Designing a nanobody against a DUF1684 protein

The site on this DUF1684 domain-containing protein from Cytophagales mixes tyrosine rings and aliphatic side chains with acidic groups. A binder must cover the nonpolar surface while finding partners for any polar groups it shields from water.

Target sequence: MSYFPADLAYRVDARLEPFADKTQKMVVQLSDGSEEVYEKYAHAVFSLGGDIHRLLIVKQKENFSILFKDATSGHETYGGGRYIDLEPANMTGNQVIIDFNAAYNPYCAYNPNYACPLPPAENTLSIPVKAGERYVEH

Starting nanobody: QVQLVESGGGLVRPGGSLRLSCAASGSIFGIRSMGWYRQAPGKQRELVARITLGGRPEYADSVKGRFTISRDNAKNAVYLQMNSLKPEDTAVYYCNAKERIPFGTDYWGQGTQVTVSS

Folding the sequences together gives this model.
């Protein structure tokens, strides 16, 4: 399967907005109807396509991820959303680099027997993010 | 389950070249990137180079311009061409692959020794 051509416009510097309560959690629904609990880390605030956007970053131990949908979901990209893993090296102070060119499909896109976490509703971007992994239904 | 098998390590003189190979097998659609880490005696394992399935490479600063990572999607393999080798490059080199799930664990190969010495 393929990726969109890499585009530096989809590599953004985001400001982290931390939670006052560092113990906040959320229930994430999985594709099989089961649930998991993730830690809420922060919102990432960034400019893309001339507008300001916000995505919730989730955490488990020392690992950080963004689960999101956008206007390409179910069209040019996987309908169940895509993931971006955040590396500690990309997080400095109250800033993080989000590279949508590194967005990847959940394994469920290729094996529907897997239970994959679904993006929270707040992580739905209203614009098309034409970067990262593509998906064509078979 | 994904299995990673490295090859191509060895002894080489400073200024020499080696090409490392890593072949992936098993549930290969369960991985999203492959790469190389290295660990010298007494040091922590560090990223050397990584490449996504889309072919976008990333390199550690210490190897930029000397090492090139590439991939062969048909063979599910990645290669590390190491040129202008220095004694500081001596380490066990490990192939790595990352899962397609948040907070997933990495897959690791057994490692291949690269020794750069006179």
């Amino acid at each position: 399967m393929s990726y969109f051509p890499a585009d530096l416009a989809y590599r953004v510097d985001a400001r982290l907005e931390p939670f006052a309560d560092k113990t906040q959690k959320m229930v994430v629904q999985l594709s099989d109807g089961s649930e998991e609990v993730y830690e809420k880390y922060a919102h990432a605030v960034f400019s893309l396509g001339g507008d300001i956007h916000r995505l919730l970053i989730v955490k488990q131990k020392e690992n950080f991820s963004i689960l999101f949908k956008d206007a390409t979901s179910g069209h040019e990209t996987y309908g169940g959303g895509r993931y971006i893993d955040l590396e500690p090296a990309n997080m400095t102070g109250n800033q993080v680099i989000i590279d949508f060119n590194a967005a990847y499909n959940p394994y469920c896109a290729y094996n529907p027997n897997y239970a994959c976490p679904l993006p929270p509703a707040e992580n739905t971007l209203s614009i098309p993010v034409k970067a990262g992994e593509r998906y064509v239904e078979h | 389950q994904v299995q990673l098998v490295e090859s191509g390590g060895g002894l080489v003189r400073p200024g020499g070249s080696l090409r490392l190979s890593c072949a992936a097998s098993g549930s290969i659609f369960g991985i999203r990137s492959m790469g190389w880490y290295r660990q010298a005696p007494g040091k922590q394992r560090e990223l050397v180079a990584r490449i996504t399935l889309g072919g976008r490479p990333e390199y550690a600063d210490s190897v930029k311009g000397r090492f090139t990572i590439s991939r062969d999607n048909a063979k599910n393999a990645v290669y590390l061409q190491m040129n202008s080798l220095k004694p500081e490059d001596t380490a066990v080199y490990y192939c790595n692959a990352k899962e397609r799930i948040p907070f997933g664990t990495d897959y690791w190969g057994q490692g291949t020794q690269v020794t750069v010495s006179s």

Nothing here was measured: all structures and binding effects are computational predictions. Numbering runs sequentially along each chain, with no antibody scheme. Each variant is compared with its parent, the best design so far, and replacements are always in the binder.

1. I to F at position 101 changes a CDR3 residue that only grazes target Y83, D85 and Y104. The replacement is expected to reduce affinity. The pose shifts, the ring settles against target Y38, V58, L67 and Y83, and binder P102 loses its packing on the last two. The ring probably competes with its neighbours for this patch.

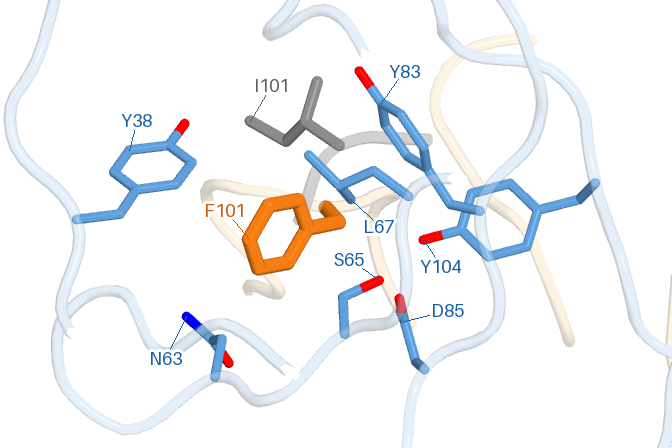
I to F at position 101 near target Y38, L67 and Y83, with the old side chain gray, the new one orange and target residues blue. Dashes in these pictures mark polar contacts in a single prediction; the text counts only contacts that most of the models share.

2. This variant combines R to K at position 32, K to N at 98 and I to V at 101. Binder R32, in CDR1, forms a salt bridge with target D85, while K98 and I101 make little contact. The set is predicted to be neutral and is not kept. Lysine preserves the bridge and valine reaches target Y114, but binder R100 loses a backbone hydrogen bond, so gains and losses may cancel.

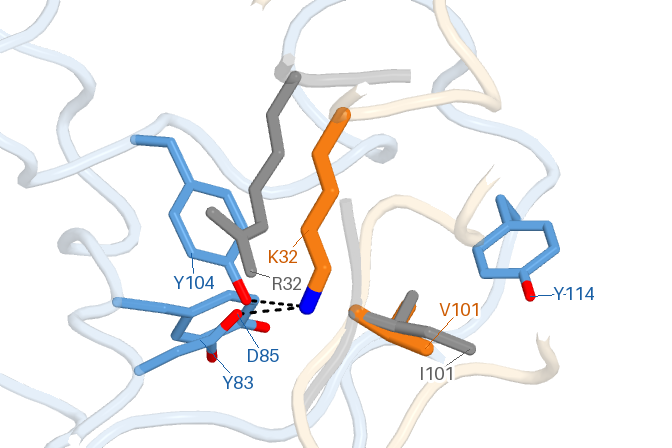
R to K at position 32 and I to V at 101, with target D85, Y104 and Y114.

3. R to Y at position 32 and R to W at 100 remove arginines paired with target D85 and E133, respectively. The variant comes out behind in the prediction. Tyrosine hydrogen-bonds to target Y3 and E133, and tryptophan retains the packing on Y104, P106, Y107 and Y110. Losing both salt bridges is a plausible cost, though neither replacement is isolated.

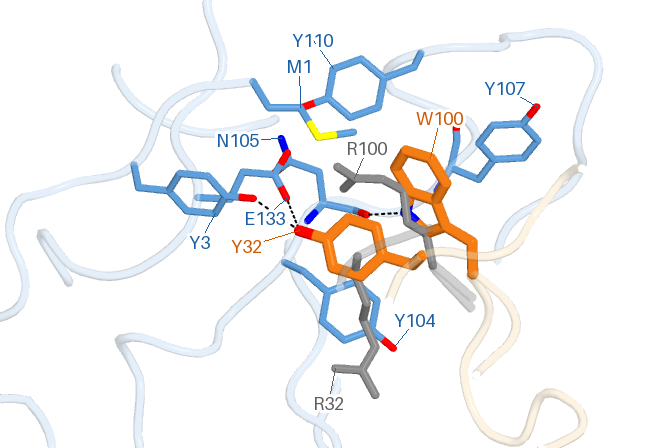
R to Y at position 32 and R to W at 100, with target Y3, Y104, Y107 and E133.

4. P to G at position 102 removes a ring resting on target L67, Y83 and P117. This variant is far less likely to bind, by the model, which cannot place it reliably. Proline probably supplies both nonpolar contact and loop stiffness.

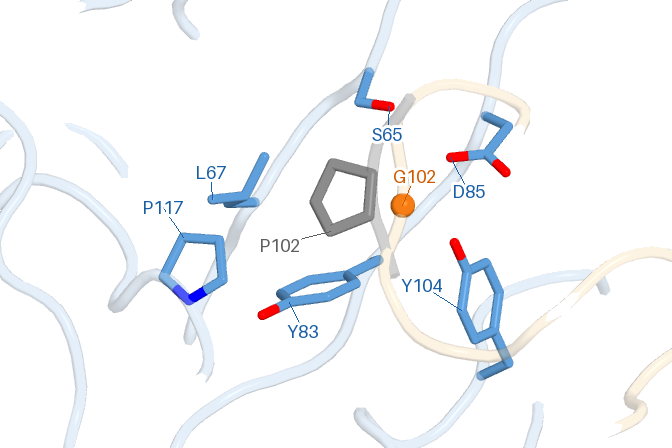
P to G at position 102, with target L67, Y83 and P117.

5. I to Y at position 101 replaces the isoleucine lying loosely beside target Y83, D85 and Y104. It is expected to enhance affinity, and the variant becomes the parent. Tyrosine hydrogen-bonds to target E36 and packs against Y114 and P117, while binder F103 gains backbone hydrogen bonds to target S65 and D85. The hydroxyl, which phenylalanine lacks, seems to hold the ring clear of its neighbours' patch.

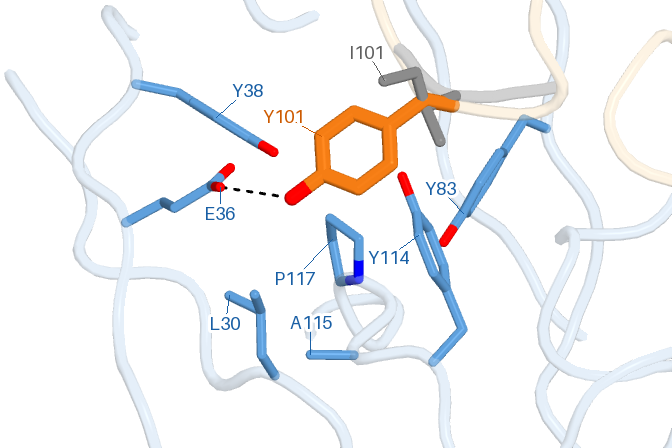
I to Y at position 101, with target E36, Y114 and P117.

6. R to P at position 100 and Y to F at 101 alter the partners of target E133 and E36. The pair is predicted to be strongly deleterious. In a shifted pose, proline touches only target Y104, and phenylalanine moves to the Y38 patch. Both probably contribute, since proline has no charge or backbone NH, and phenylalanine no hydroxyl.

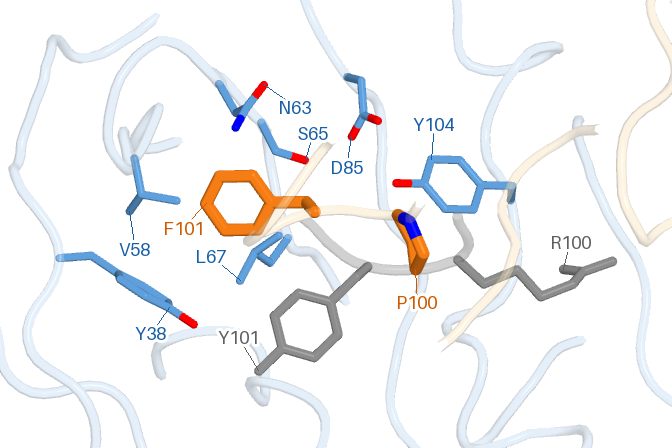
R to P at position 100 and Y to F at 101, with target Y38, L67 and Y104.

7. R to K at position 100 changes a side chain that spans target Y104, P106, Y107 and Y110 and pairs with E133. Affinity is expected to fall. Lysine keeps the salt bridge but loses target P106, Y110 and a hydrogen bond to the N105 backbone. Arginine's flat guanidinium group apparently offers more than charge.

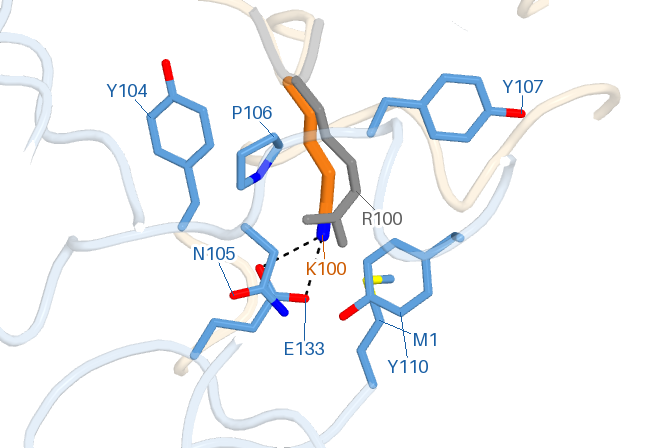
R to K at position 100, with target N105, P106, Y110 and E133.

8. R to L at position 56, R to S at 100 and Y to G at 101 replace the partners of target D99, E133 and E36, respectively. The variant falls far behind in the prediction, and no dependable binding geometry emerges. Shrinking two well-connected CDR3 residues is the likeliest cause, but the effects cannot be separated.

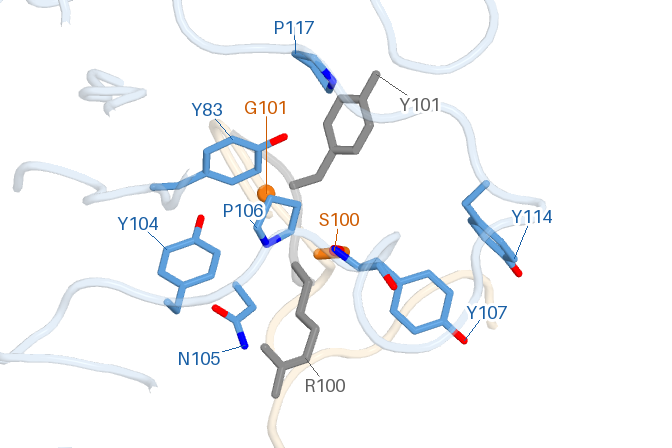
R to S at position 100 and Y to G at 101, with target Y104, Y107 and Y114.

9. F to P at position 103 changes the residue nestled among target Y38, V58 to Q60 and N63 to S65. This is predicted to be very harmful, and the pose becomes uncertain. Proline probably fills the pocket poorly and disturbs the backbone hydrogen bonds.

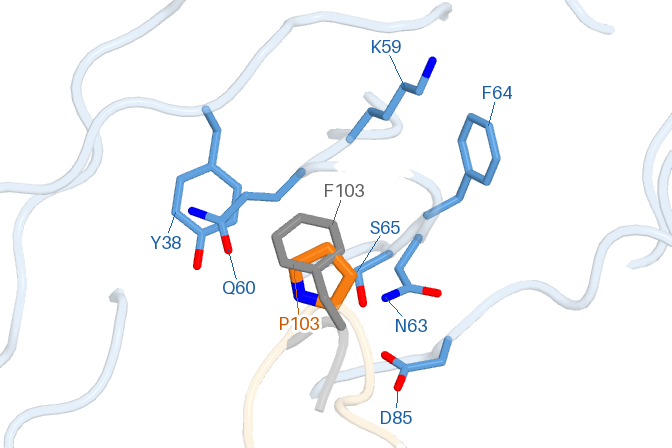
F to P at position 103, with target Y38, Q60 and S65.

10. R to N at position 50, E to Q at 99 and Y to F at 101 alter residues bonded to target E87, Y114 and E36, respectively. Binding is less likely, by the model. Those polar links disappear, the pose shifts, and phenylalanine again enters the target's Y38 patch. Any of these changes could contribute.

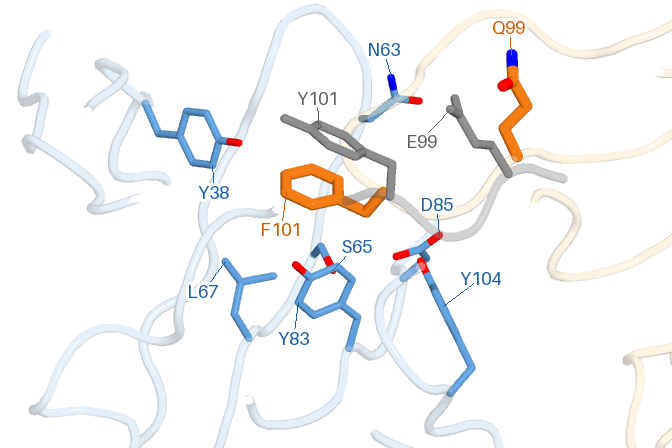
E to Q at position 99 and Y to F at 101, with target Y38, L67 and D85.

11. G to I at position 54 adds a side chain where CDR2 brushes target Y3. The replacement is predicted to be deleterious. Isoleucine packs against Y3, so the contacts do not explain the result; the loop may need glycine's backbone freedom.

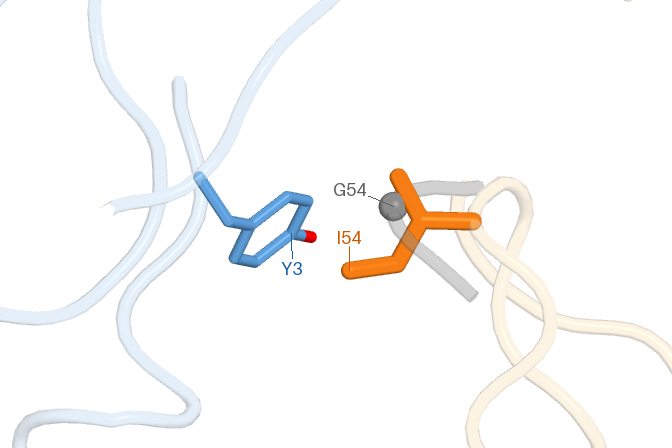
G to I at position 54, with target Y3.

12. L to Y at position 53 changes a residue lying against target M1. It is predicted to be harmless, with no gain, and the parent stays. The ring keeps the same partner, and some hydrogen bonds from CDR3 vanish without evident cost.

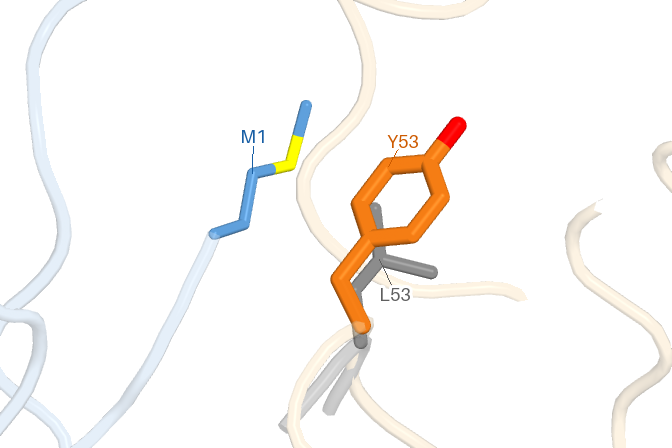
L to Y at position 53, with target M1.

13. This variant makes G to F at position 30, R to Y at 32 and T to P at 105. The glycine skims target Y107, the arginine pairs with D85, and the threonine has no lasting contact. It comes out ahead in the prediction, and all three replacements are carried forward. Phenylalanine packs against target Y107 and Y114, while tyrosine hydrogen-bonds to D85. Added aromatic contact may explain the gain, although proline could also stiffen CDR3.

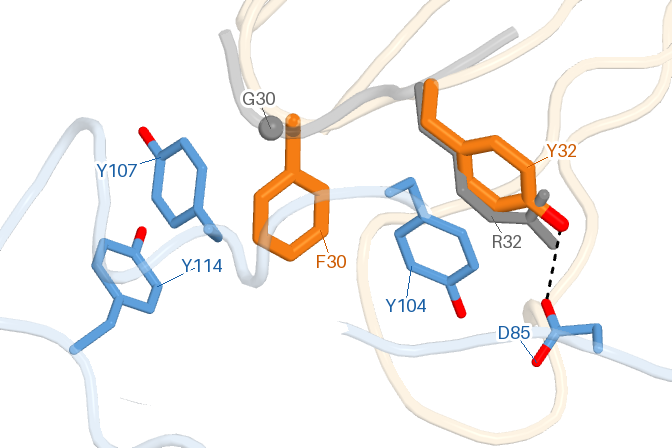
G to F at position 30 and R to Y at 32, with target D85, Y107 and Y114.

14. Y to R at position 32, L to G at 53 and Y to F at 101 change the partners of target D85, M1 and E36, respectively. Together they are expected to reduce affinity sharply. Arginine restores its salt bridge, but phenylalanine leaves target E36 for Y107, Y114 and C116, and CDR3 loses its backbone bonds to D85. The missing hydroxyl is again a suspect, though not isolated.

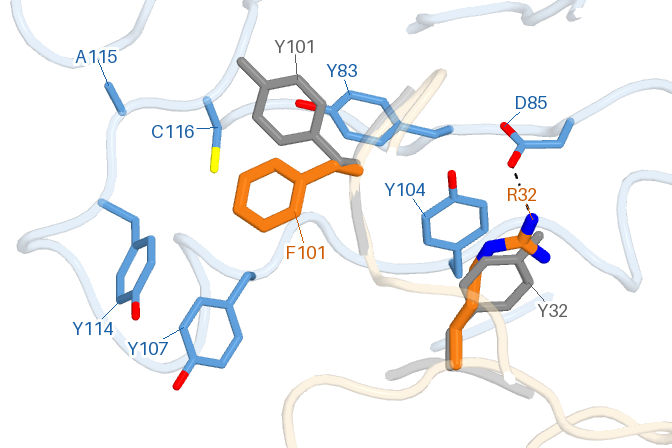
Y to R at position 32 and Y to F at 101, with target D85, Y107, Y114 and C116.

15. F to N at position 103 puts an amide where the ring meets target Y38, V58 and F64. By the model, binding becomes much less likely, with no trustworthy pose. A small polar group is presumably costly to bury here.

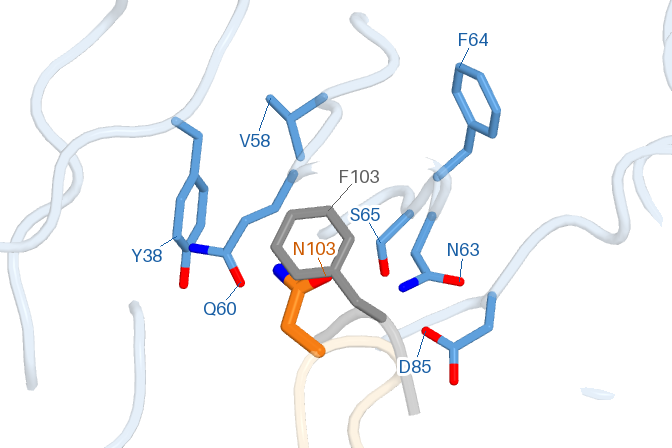
F to N at position 103, laid onto the parent's pose, with target Y38, V58 and F64.

16. L to G at position 53, now alone, removes the side chain touching target M1. The predicted effect is neutral, and the parent is retained. Glycine only grazes target Y3, while the binder's framework gains contacts with target E87 and N90. This replacement alone therefore seems unlikely to explain variant 14.

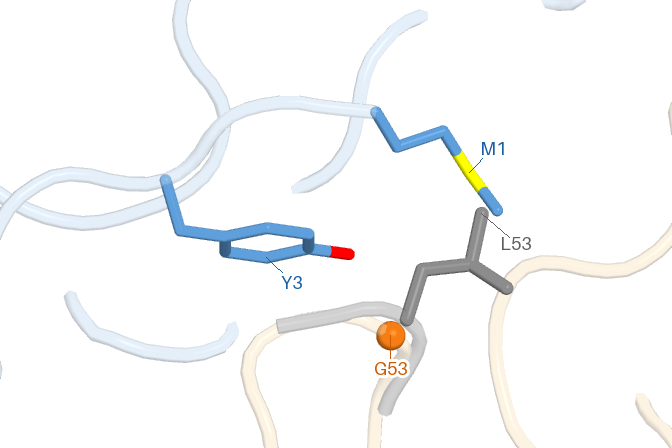
L to G at position 53, with target M1 and Y3.

17. R to L at position 56 accompanies F to L at 103. The arginine pairs with target D99 but lies near the positive R11, and the phenylalanine fills the Y38 pocket. The combination is predicted to be beneficial and is kept. Binder L56 packs against target N101 and A102, and binder L103 retains the ring's packing partners. The framework also gains contacts with target E87 and N90. Relief of charge repulsion may help, but neither replacement can be credited alone.

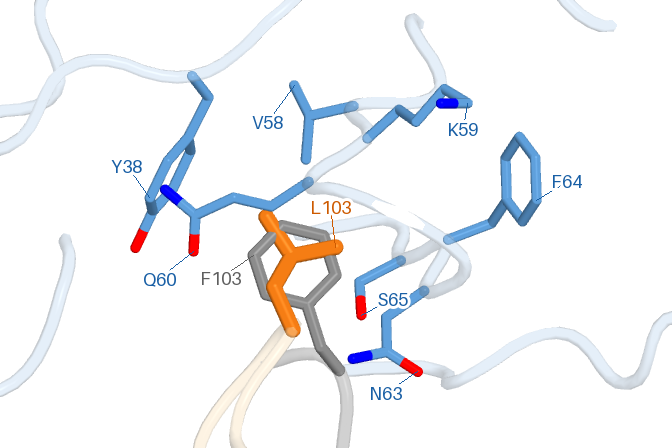
F to L at position 103, with target Y38, V58, F64 and S65.

Variant 17 is the best design overall, far ahead of the start in the prediction. It carries F30, Y32, L56, Y101, L103 and P105, and its interface is modelled with confidence.

Final sequence: QVQLVESGGGLVRPGGSLRLSCAASGSIFFIYSMGWYRQAPGKQRELVARITLGGLPEYADSVKGRFTISRDNAKNAVYLQMNSLKPEDTAVYYCNAKERYPLGPDYWGQGTQVTVSS

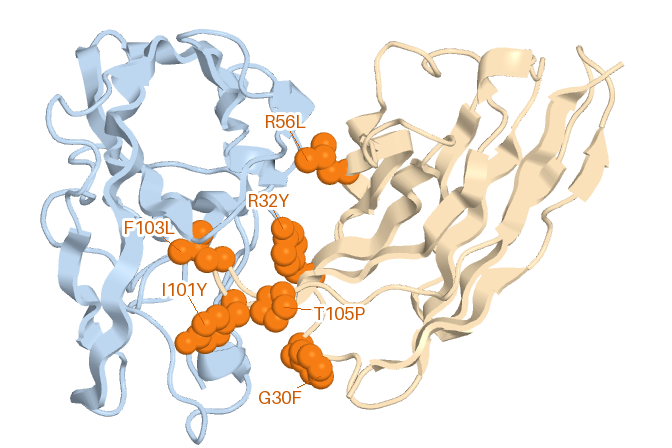
The final complex, with the target pale blue, the binder pale orange and side chains that differ from the start as orange spheres.

The predictions favor an interface carried by binder positions 100 to 103. Arginine suits 100, lying across the target's tyrosines and pairing with E133. Tyrosine at 101 reaches target E36, and proline at 102 covers L67, Y83 and P117. Position 103 calls for a sizeable hydrophobic side chain, either leucine or phenylalanine.

Around this core, the favored combination has phenylalanine at 30 against target Y107, tyrosine at 32 bonded to D85, arginine at 50 paired with E87, and leucine at 56 against N101 and A102. Evidence for these comes only from grouped replacements. Binder position 53 is tolerant. The predictions argue against replacing arginine at 100, even with lysine, and against phenylalanine at 101, glycine at 102, proline or asparagine at 103, and isoleucine at 54.